The site on this target, an HTH lysR-type domain-containing protein from an unclassified Aureimonas, poses a mixed chemical problem. Aliphatic and aromatic side chains from its helices and loops lie beside an acidic residue and exposed backbone groups. A binder has to cover the greasy surface without leaving those polar groups unpaired. Every structure and binding outcome below comes from a structure prediction model, and none from an experiment.

Target sequence: MTIELRHLRCALAAADHGSFRRAAGALGVRPSSVSRRIRDLEAMLDVKIFVRSSGGVQVTASGQGFRGGPGKPDQCLEWIAC

Starting nanobody (VHH): QVQLAESGGGLVQPGGSLRLSCSASGGSGYIARMGWYRQAPGKQRELVASIHLFFGDLTNYADSVKGRFTISRDNVEKRVYLEMNNLKPEDTAVYYCNARVGLTNYWGQGTQVTVSS

Co-folded model of the target and the binder:
Amino acid sequence: MTIELRHLRCALAAADHGSFRRAAGALGVRPSSVSRRIRDLEAMLDVKIFVRSSGGVQVTASGQGFRGGPGKPDQCLEWIAC
Amino acid sequence: QVQLAESGGGLVQPGGSLRLSCSASGGSGYIARMGWYRQAPGKQRELVASIHLFFGDLTNYADSVKGRFTISRDNVEKRVYLEMNNLKPEDTAVYYCNARVGLTNYWGQGTQVTVSS
């Protein structure tokens, strides 16, 4: 299992909506798929991107770099030698 | 399979500097993290420094090297560097490049760093 675009899209949608359920609606998938893809992504990154709260999810300090920093998901494609 | 090639090791006097380089090639999937580990004779392999490729400059250093070593990356050359300054005899070890892809860690063959008078 490796990081794929579906994982990255789930993370971005969850950050934008503050809710896995609303992110799922925006992506056209089930909320359980969003939750699983985020968990898998965090395991592969070895970093927590989100924390749960009573009103939804919030981005961690590390996850803020994910949304708009130099570590954008597309930059990692340059490290896959082809 | 991701392949890692280290370079830049050698013999240096105490107080000197070296720059290690690691290039990544092959394989599929995103590389989430790269780093340097070292192993001295009779000791366990230990983390020296790591850098996340998704989270800007999210870096981590072993306490013994903080302020002396700097990890960085060059996206154009697809390389990760370890700048080692003010080297001490206890820094003598084989240094290994590491890359995390998915849940798998890949390792280079290692480069020897010897700090001796």

Residues are numbered sequentially along each chain, not by an antibody scheme. In the starting model, binder Y30, F54 and F55 cover a hydrophobic patch that includes target I3, L8, L45 and F66, while other binder residues surround target W79. Binder R33 and R100 make polar contacts. Each mutant is made from, and compared with, the best design so far, called the incumbent.

## Mutant 1: I31L

With I31L in CDR1, predicted binding is weaker, and the starting design remains the incumbent. The isoleucine rests against target W79, whereas the leucine mutant cannot be placed reliably on the target. The two side chains are isomers, so the loss probably reflects shape more than hydrophobicity.

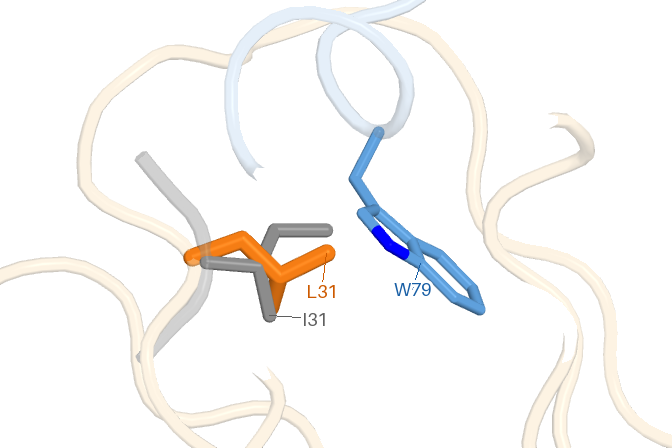
I31L is laid onto the earlier design's pose, with the old side chain in gray, the new one in orange and target W79 in blue. Dashes in these pictures mark polar contacts in a single prediction; a bond that most other predictions lack is treated as absent in the text.

## Mutant 2: G26A

The CDR1 replacement G26A is favored by the calculation, and this mutant becomes the incumbent. Neither glycine nor alanine keeps up a contact with the target, so direct contacts do not explain the gain. Alanine allows fewer backbone conformations and may help steady the loop.

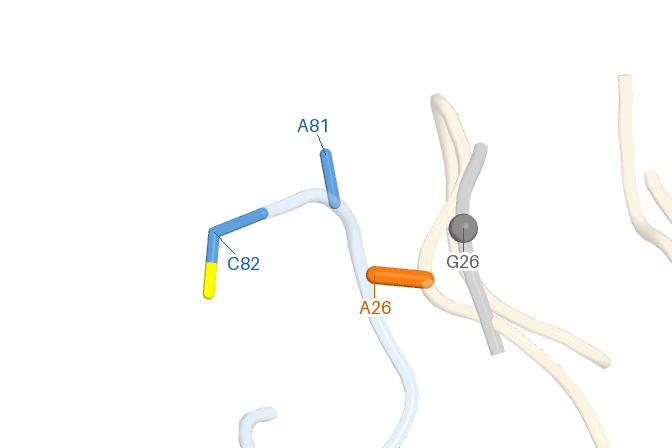
G26A is shown with target A81 and C82.

## Mutant 3: L103F

L103F in CDR3 leaves predicted binding essentially unchanged and is not kept. Phenylalanine lies against target A43 and M44 just as leucine does, while binder R100 loses its hydrogen bond to the backbone of target A43. The larger ring finds no new partner, and any benefit from its extra surface may be offset by that lost bond.

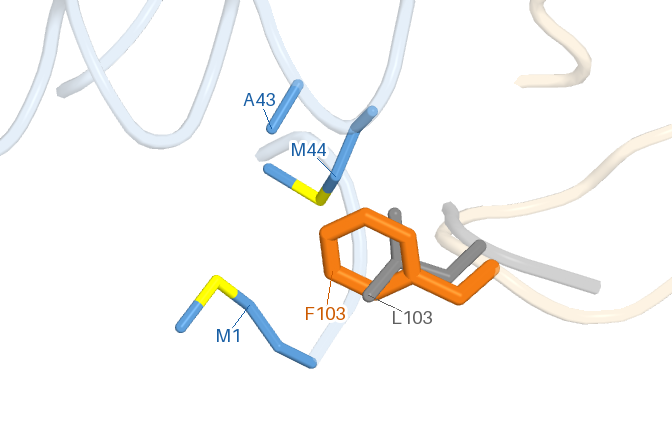
L103F is shown with target M1, A43 and M44.

## Mutant 4: A32L

The A32L mutant is predicted to bind far worse than the incumbent. In CDR1, the alanine's methyl group touches target L45, but with leucine the model finds no dependable binding arrangement. Although leucine suits a hydrophobic neighbor chemically, there may be no room for its additional carbons.

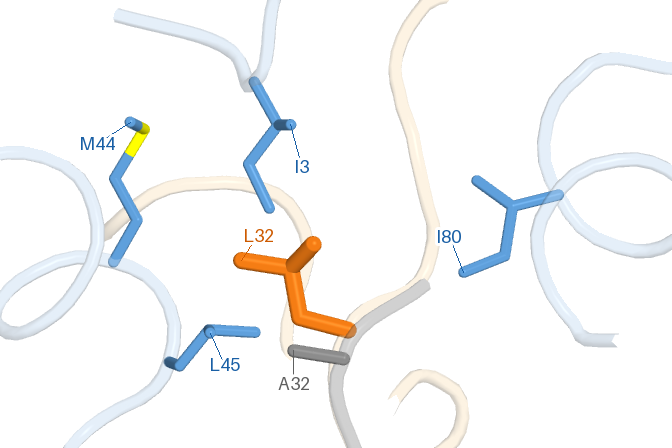
A32L appears with target I3, M44, L45 and I80.

## Mutant 5: L53I

L53I in CDR2 has a large negative predicted effect. Leucine sits against target W79, and the isoleucine mutant has no well-defined position on the target. Moving the branch closer to the backbone preserves size and hydrophobicity, but may spoil the fit to the indole ring or alter the loop.

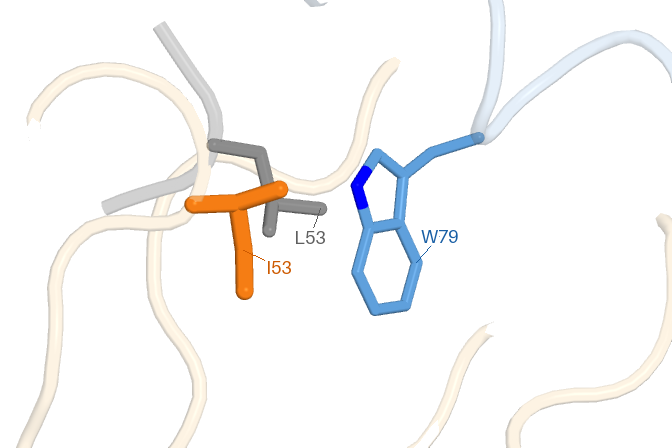
L53I is shown with target W79.

## Mutant 6: L53D

The calculation strongly disfavors L53D. Leucine's nonpolar contact with target W79 gives way to a complex too uncertain to interpret. Aspartate is shorter and charged, so it would probably cover less of the ring and pay a price for shedding its water.

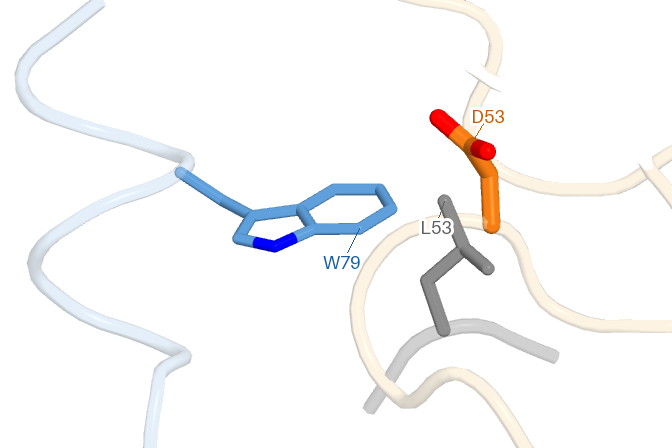
L53D is drawn with target W79.

## Mutant 7: L53Y

By the model, L53Y is far less likely to bind. Tyrosine could in principle stack on target W79, which leucine touches, but no convincing complex emerges. With an isomer, an acid and an aromatic all disfavored, binder position 53 appears to need leucine's particular shape.

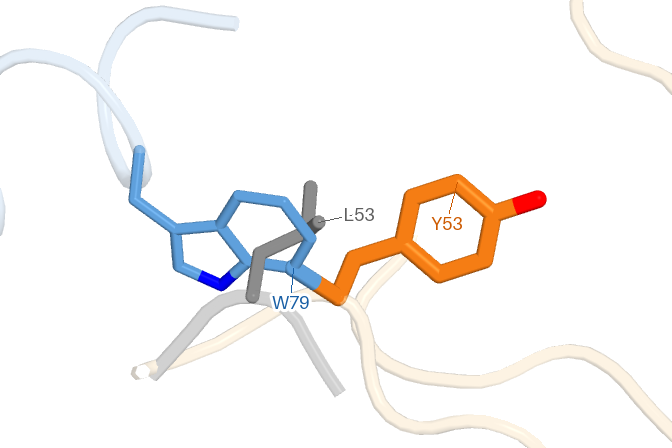
L53Y appears with target W79.

## Mutant 8: F54Q

Predicted binding is much weaker with F54Q in CDR2. The phenylalanine nestles among target I3, L8, L45, F66 and C76, while the glutamine mutant cannot be positioned with confidence. A flexible polar amide is probably a poor substitute for a broad ring among side chains that offer little hydrogen bonding.

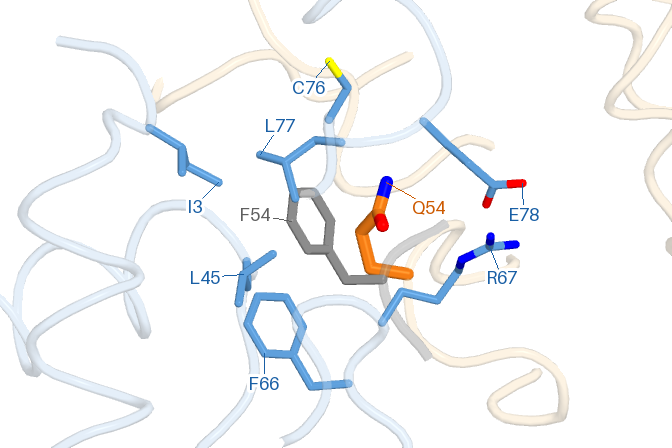
F54Q is shown with target residues including I3, L45, F66 and C76.

## Mutant 9: D57S

D57S, also in CDR2, is predicted to bind far worse. The aspartate has no persistent contact with the target, yet with serine the placement of the nanobody becomes uncertain. The contacts do not account for this. One possibility is that the aspartate helps shape the turn that presents binder F54 and F55.

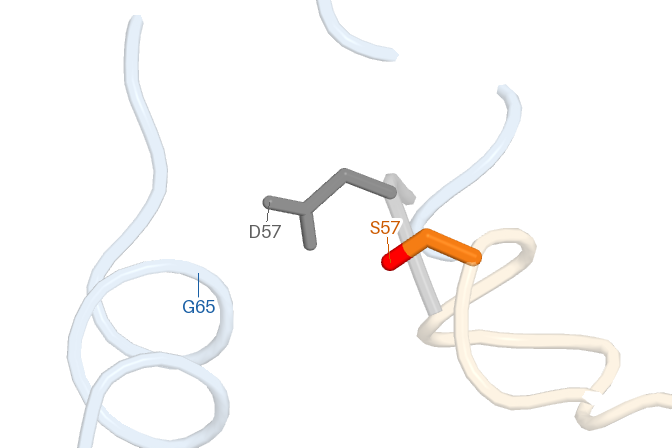
D57S is shown with target G65.

## Mutant 10: F54D

The predicted effect of F54D is strongly negative. It removes the ring that meets target I3, L8, L45, F66 and C76, and no trustworthy complex remains. As with glutamine, lost nonpolar surface is a likely cause, here with the added cost of burying a charge.

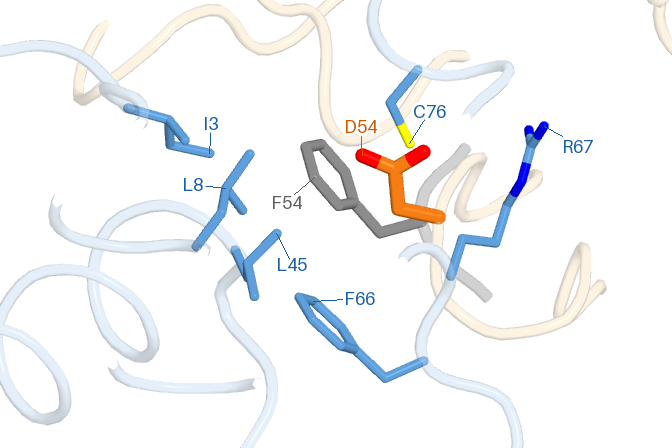
F54D is laid onto the earlier design's pose, with target I3, L8, L45, F66, R67 and C76.

## Mutant 11: Y30R

Y30R in CDR1 is heavily disfavored by the calculation. In the incumbent, the tyrosine lies across target I3, L8, C76, L77 and I80, bridging the two ends of the target chain. The arginine mutant has no reliable placement, perhaps because a slender chain with a charged tip cannot cover this greasy surface as a ring does.

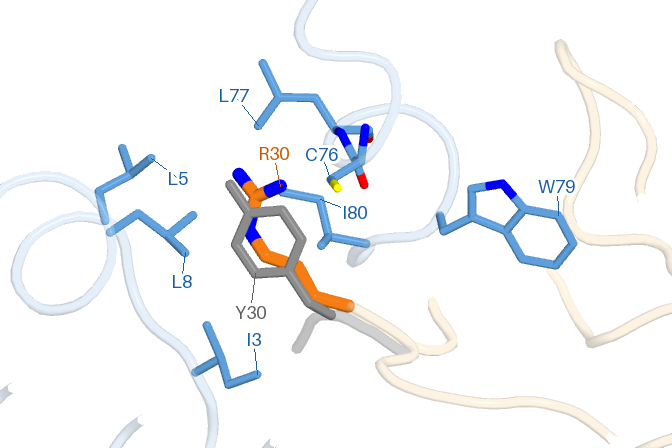
Y30R is overlaid on the earlier design's pose, with target residues including I3, L8, C76, L77 and I80.

## Mutant 12: A32F

A32F makes the nanobody much less likely to bind, by the model. Alanine fits against target L45, whereas phenylalanine yields no credible binding geometry. Both larger hydrophobic residues tried here fare badly, which supports the inference that space at binder position 32 is tight.

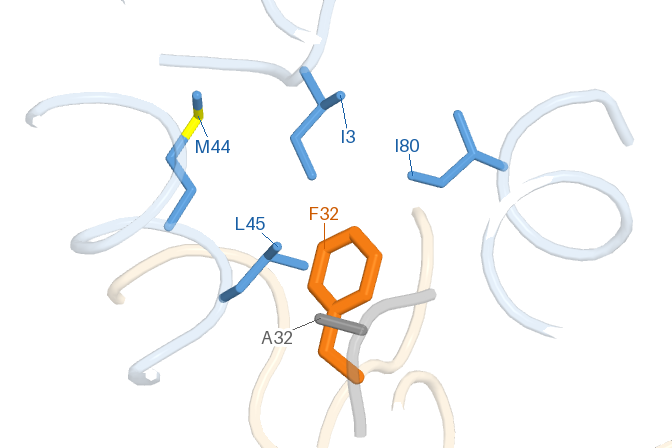
A32F is drawn with target I3, M44, L45 and I80.

## Mutant 13: R100Q

With R100Q in CDR3, predicted binding is far weaker. The arginine donates hydrogen bonds to the backbone of target A43 and M44 and leans on target D46, while the mutant's contacts cannot be assigned. Backbone carbonyls near the end of a helix suit a positive group, and glutamine, though able to donate hydrogen bonds, may lack the necessary reach and charge.

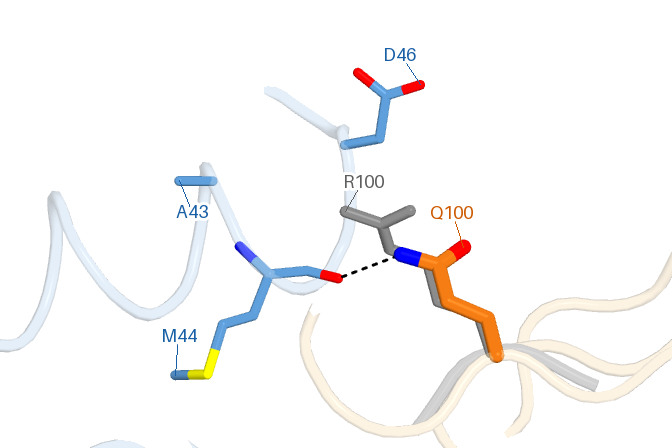
R100Q is shown with target A43, M44 and D46.

## Mutant 14: F54Y

The F54Y mutant is predicted to bind much worse. It adds only a hydroxyl to the ring surrounded by target I3, L8, L45, F66 and C76, yet the model no longer settles on a complex. Taken with glutamine and aspartate, this suggests a pocket that resists polar groups even when an aromatic ring carries them.

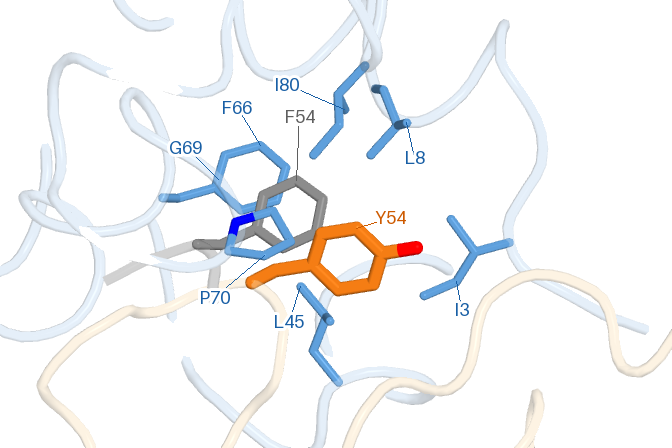
F54Y appears with target residues including I3, L8, L45, F66 and I80.

## Mutant 15: Y30H

For Y30H, the predicted effect is large and negative. Tyrosine spans target I3, L8, C76, L77 and I80, but histidine leaves the binding mode unresolved. Its ring is smaller and more polar, so this result and the arginine one both point to a need for broad hydrophobic coverage.

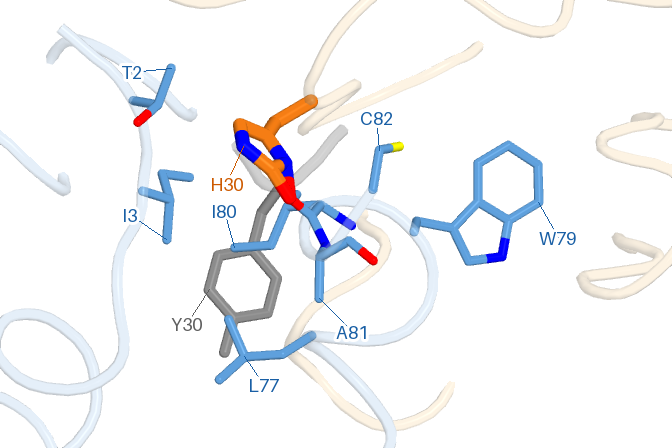
Y30H is shown with target residues including I3, L77, W79 and I80.

## Mutant 16: F55Y

The calculation strongly disfavors F55Y in CDR2. The incumbent's phenylalanine touches target L45, V47 and I49, along with S62, G63, G65 and F66. With tyrosine, the nanobody has no secure position. Glycines let a ring approach the target backbone closely, and a polar hydroxyl may be hard to accommodate there.

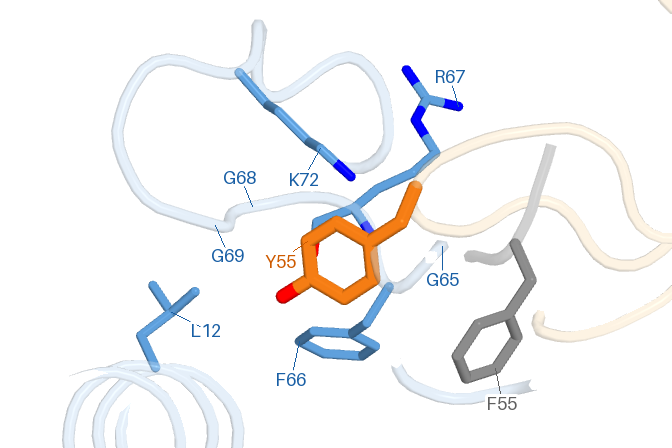
F55Y is laid onto the earlier design's pose, with target residues including G65, F66 and R67.

## Mutant 17: F55E

F55E is less likely to bind than the incumbent, by the model. The ring that covers target L45, V47, F66 and their neighbors is gone, and the mutant's placement is uncertain. Both replacements here add polarity to a largely nonpolar contact, which may explain their direction. The contacts do not show why glutamate costs less than tyrosine.

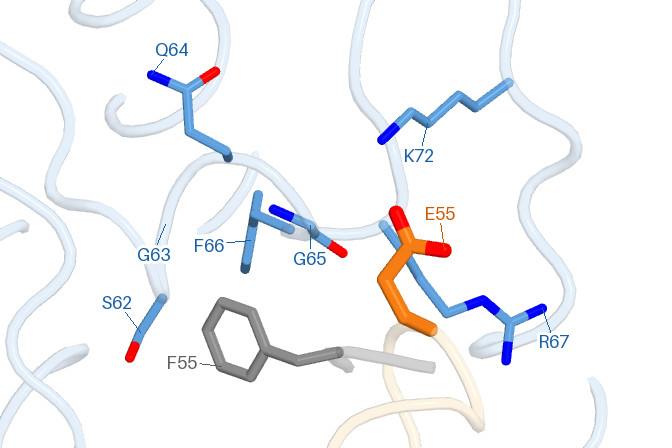
F55E is overlaid on the earlier design's pose, with target residues including S62, G63, G65 and F66.

## Mutant 18: G29F

With G29F in CDR1, predicted binding is much stronger, and G26A+G29F becomes the incumbent. Glycine only grazes target T2, I3 and I80, whereas phenylalanine settles against T2. Elsewhere, binder H52 loses its side-chain packing against target L45, and binder F55 no longer meets target I49 or G63. The gain may come from the newly covered surface, from a less flexible loop, or from both.

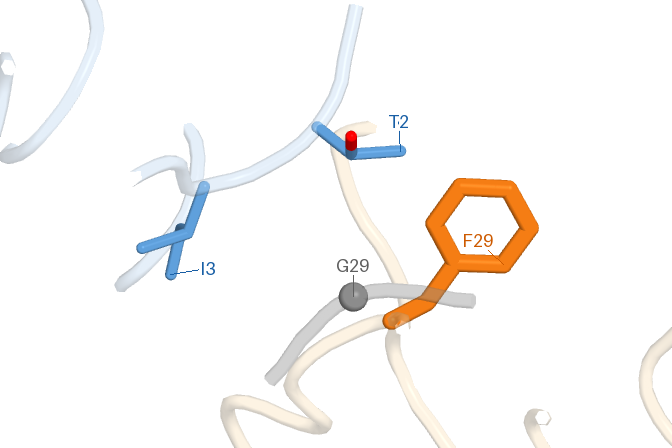
G29F is shown with target T2 and I3.

## Mutant 19: R33P

R33P in CDR1 is predicted to bind far worse than the new incumbent and is dropped. Arginine forms a salt bridge with target D46, while the proline mutant gives no interpretable complex. Proline removes the charge and also constrains the backbone, and this mutant cannot separate those effects.

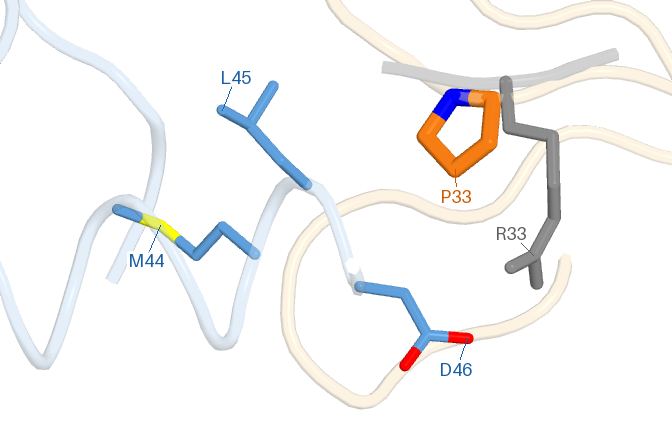
R33P is laid onto the earlier design's pose, with target M44, L45 and D46.

## The resulting design

The best design overall is G26A+G29F. It is predicted to bind far better than the starting nanobody, although the model is only moderately confident in its interface.

Final sequence: QVQLAESGGGLVQPGGSLRLSCSASAGSFYIARMGWYRQAPGKQRELVASIHLFFGDLTNYADSVKGRFTISRDNVEKRVYLEMNNLKPEDTAVYYCNARVGLTNYWGQGTQVTVSS

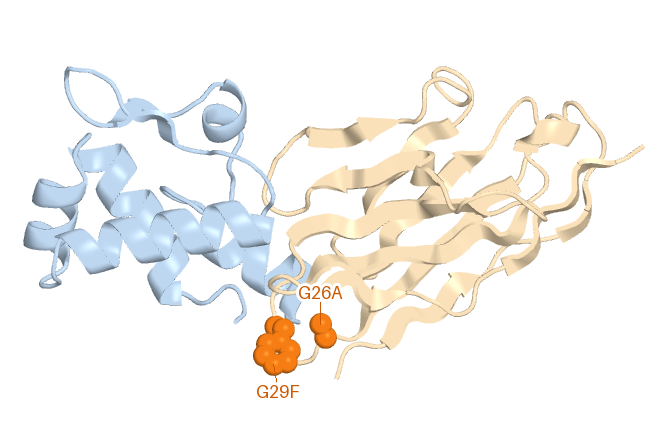
The whole final complex shows the target in pale blue and the binder in pale orange, with the side chains changed by G26A+G29F as orange spheres.

## What this target wants from a binder

The predictions favor an aromatic core over the target's hydrophobic patch. Binder Y30 covers target I3, L8, L77 and I80, binder F54 reaches target I3, L8, L45, F66 and I80, and binder F55 lies against target L45, V47, S62, G65 and F66. Tyrosine is preferred at position 30 and phenylalanine at 54 and 55, among the residues tried. Around them, the calculation favors a small alanine at 32 against target L45, leucine at 53 against target W79, and the original isoleucine at 31.

At the polar edge, it favors long, positive side chains, with binder R33 paired to target D46 and binder R100 bonded to the backbone of target A43 and M44. Binder D57 is worth keeping despite its lack of a lasting target contact, while position 103 accepts leucine or phenylalanine about equally.

The predicted gains come from replacing CDR1 glycines, with alanine at 26 and with phenylalanine at 29 beside target T2. The predictions argue against adding polarity or charge to the aromatic core, enlarging position 32, removing either of those arginines, or treating leucine and isoleucine as interchangeable near target W79.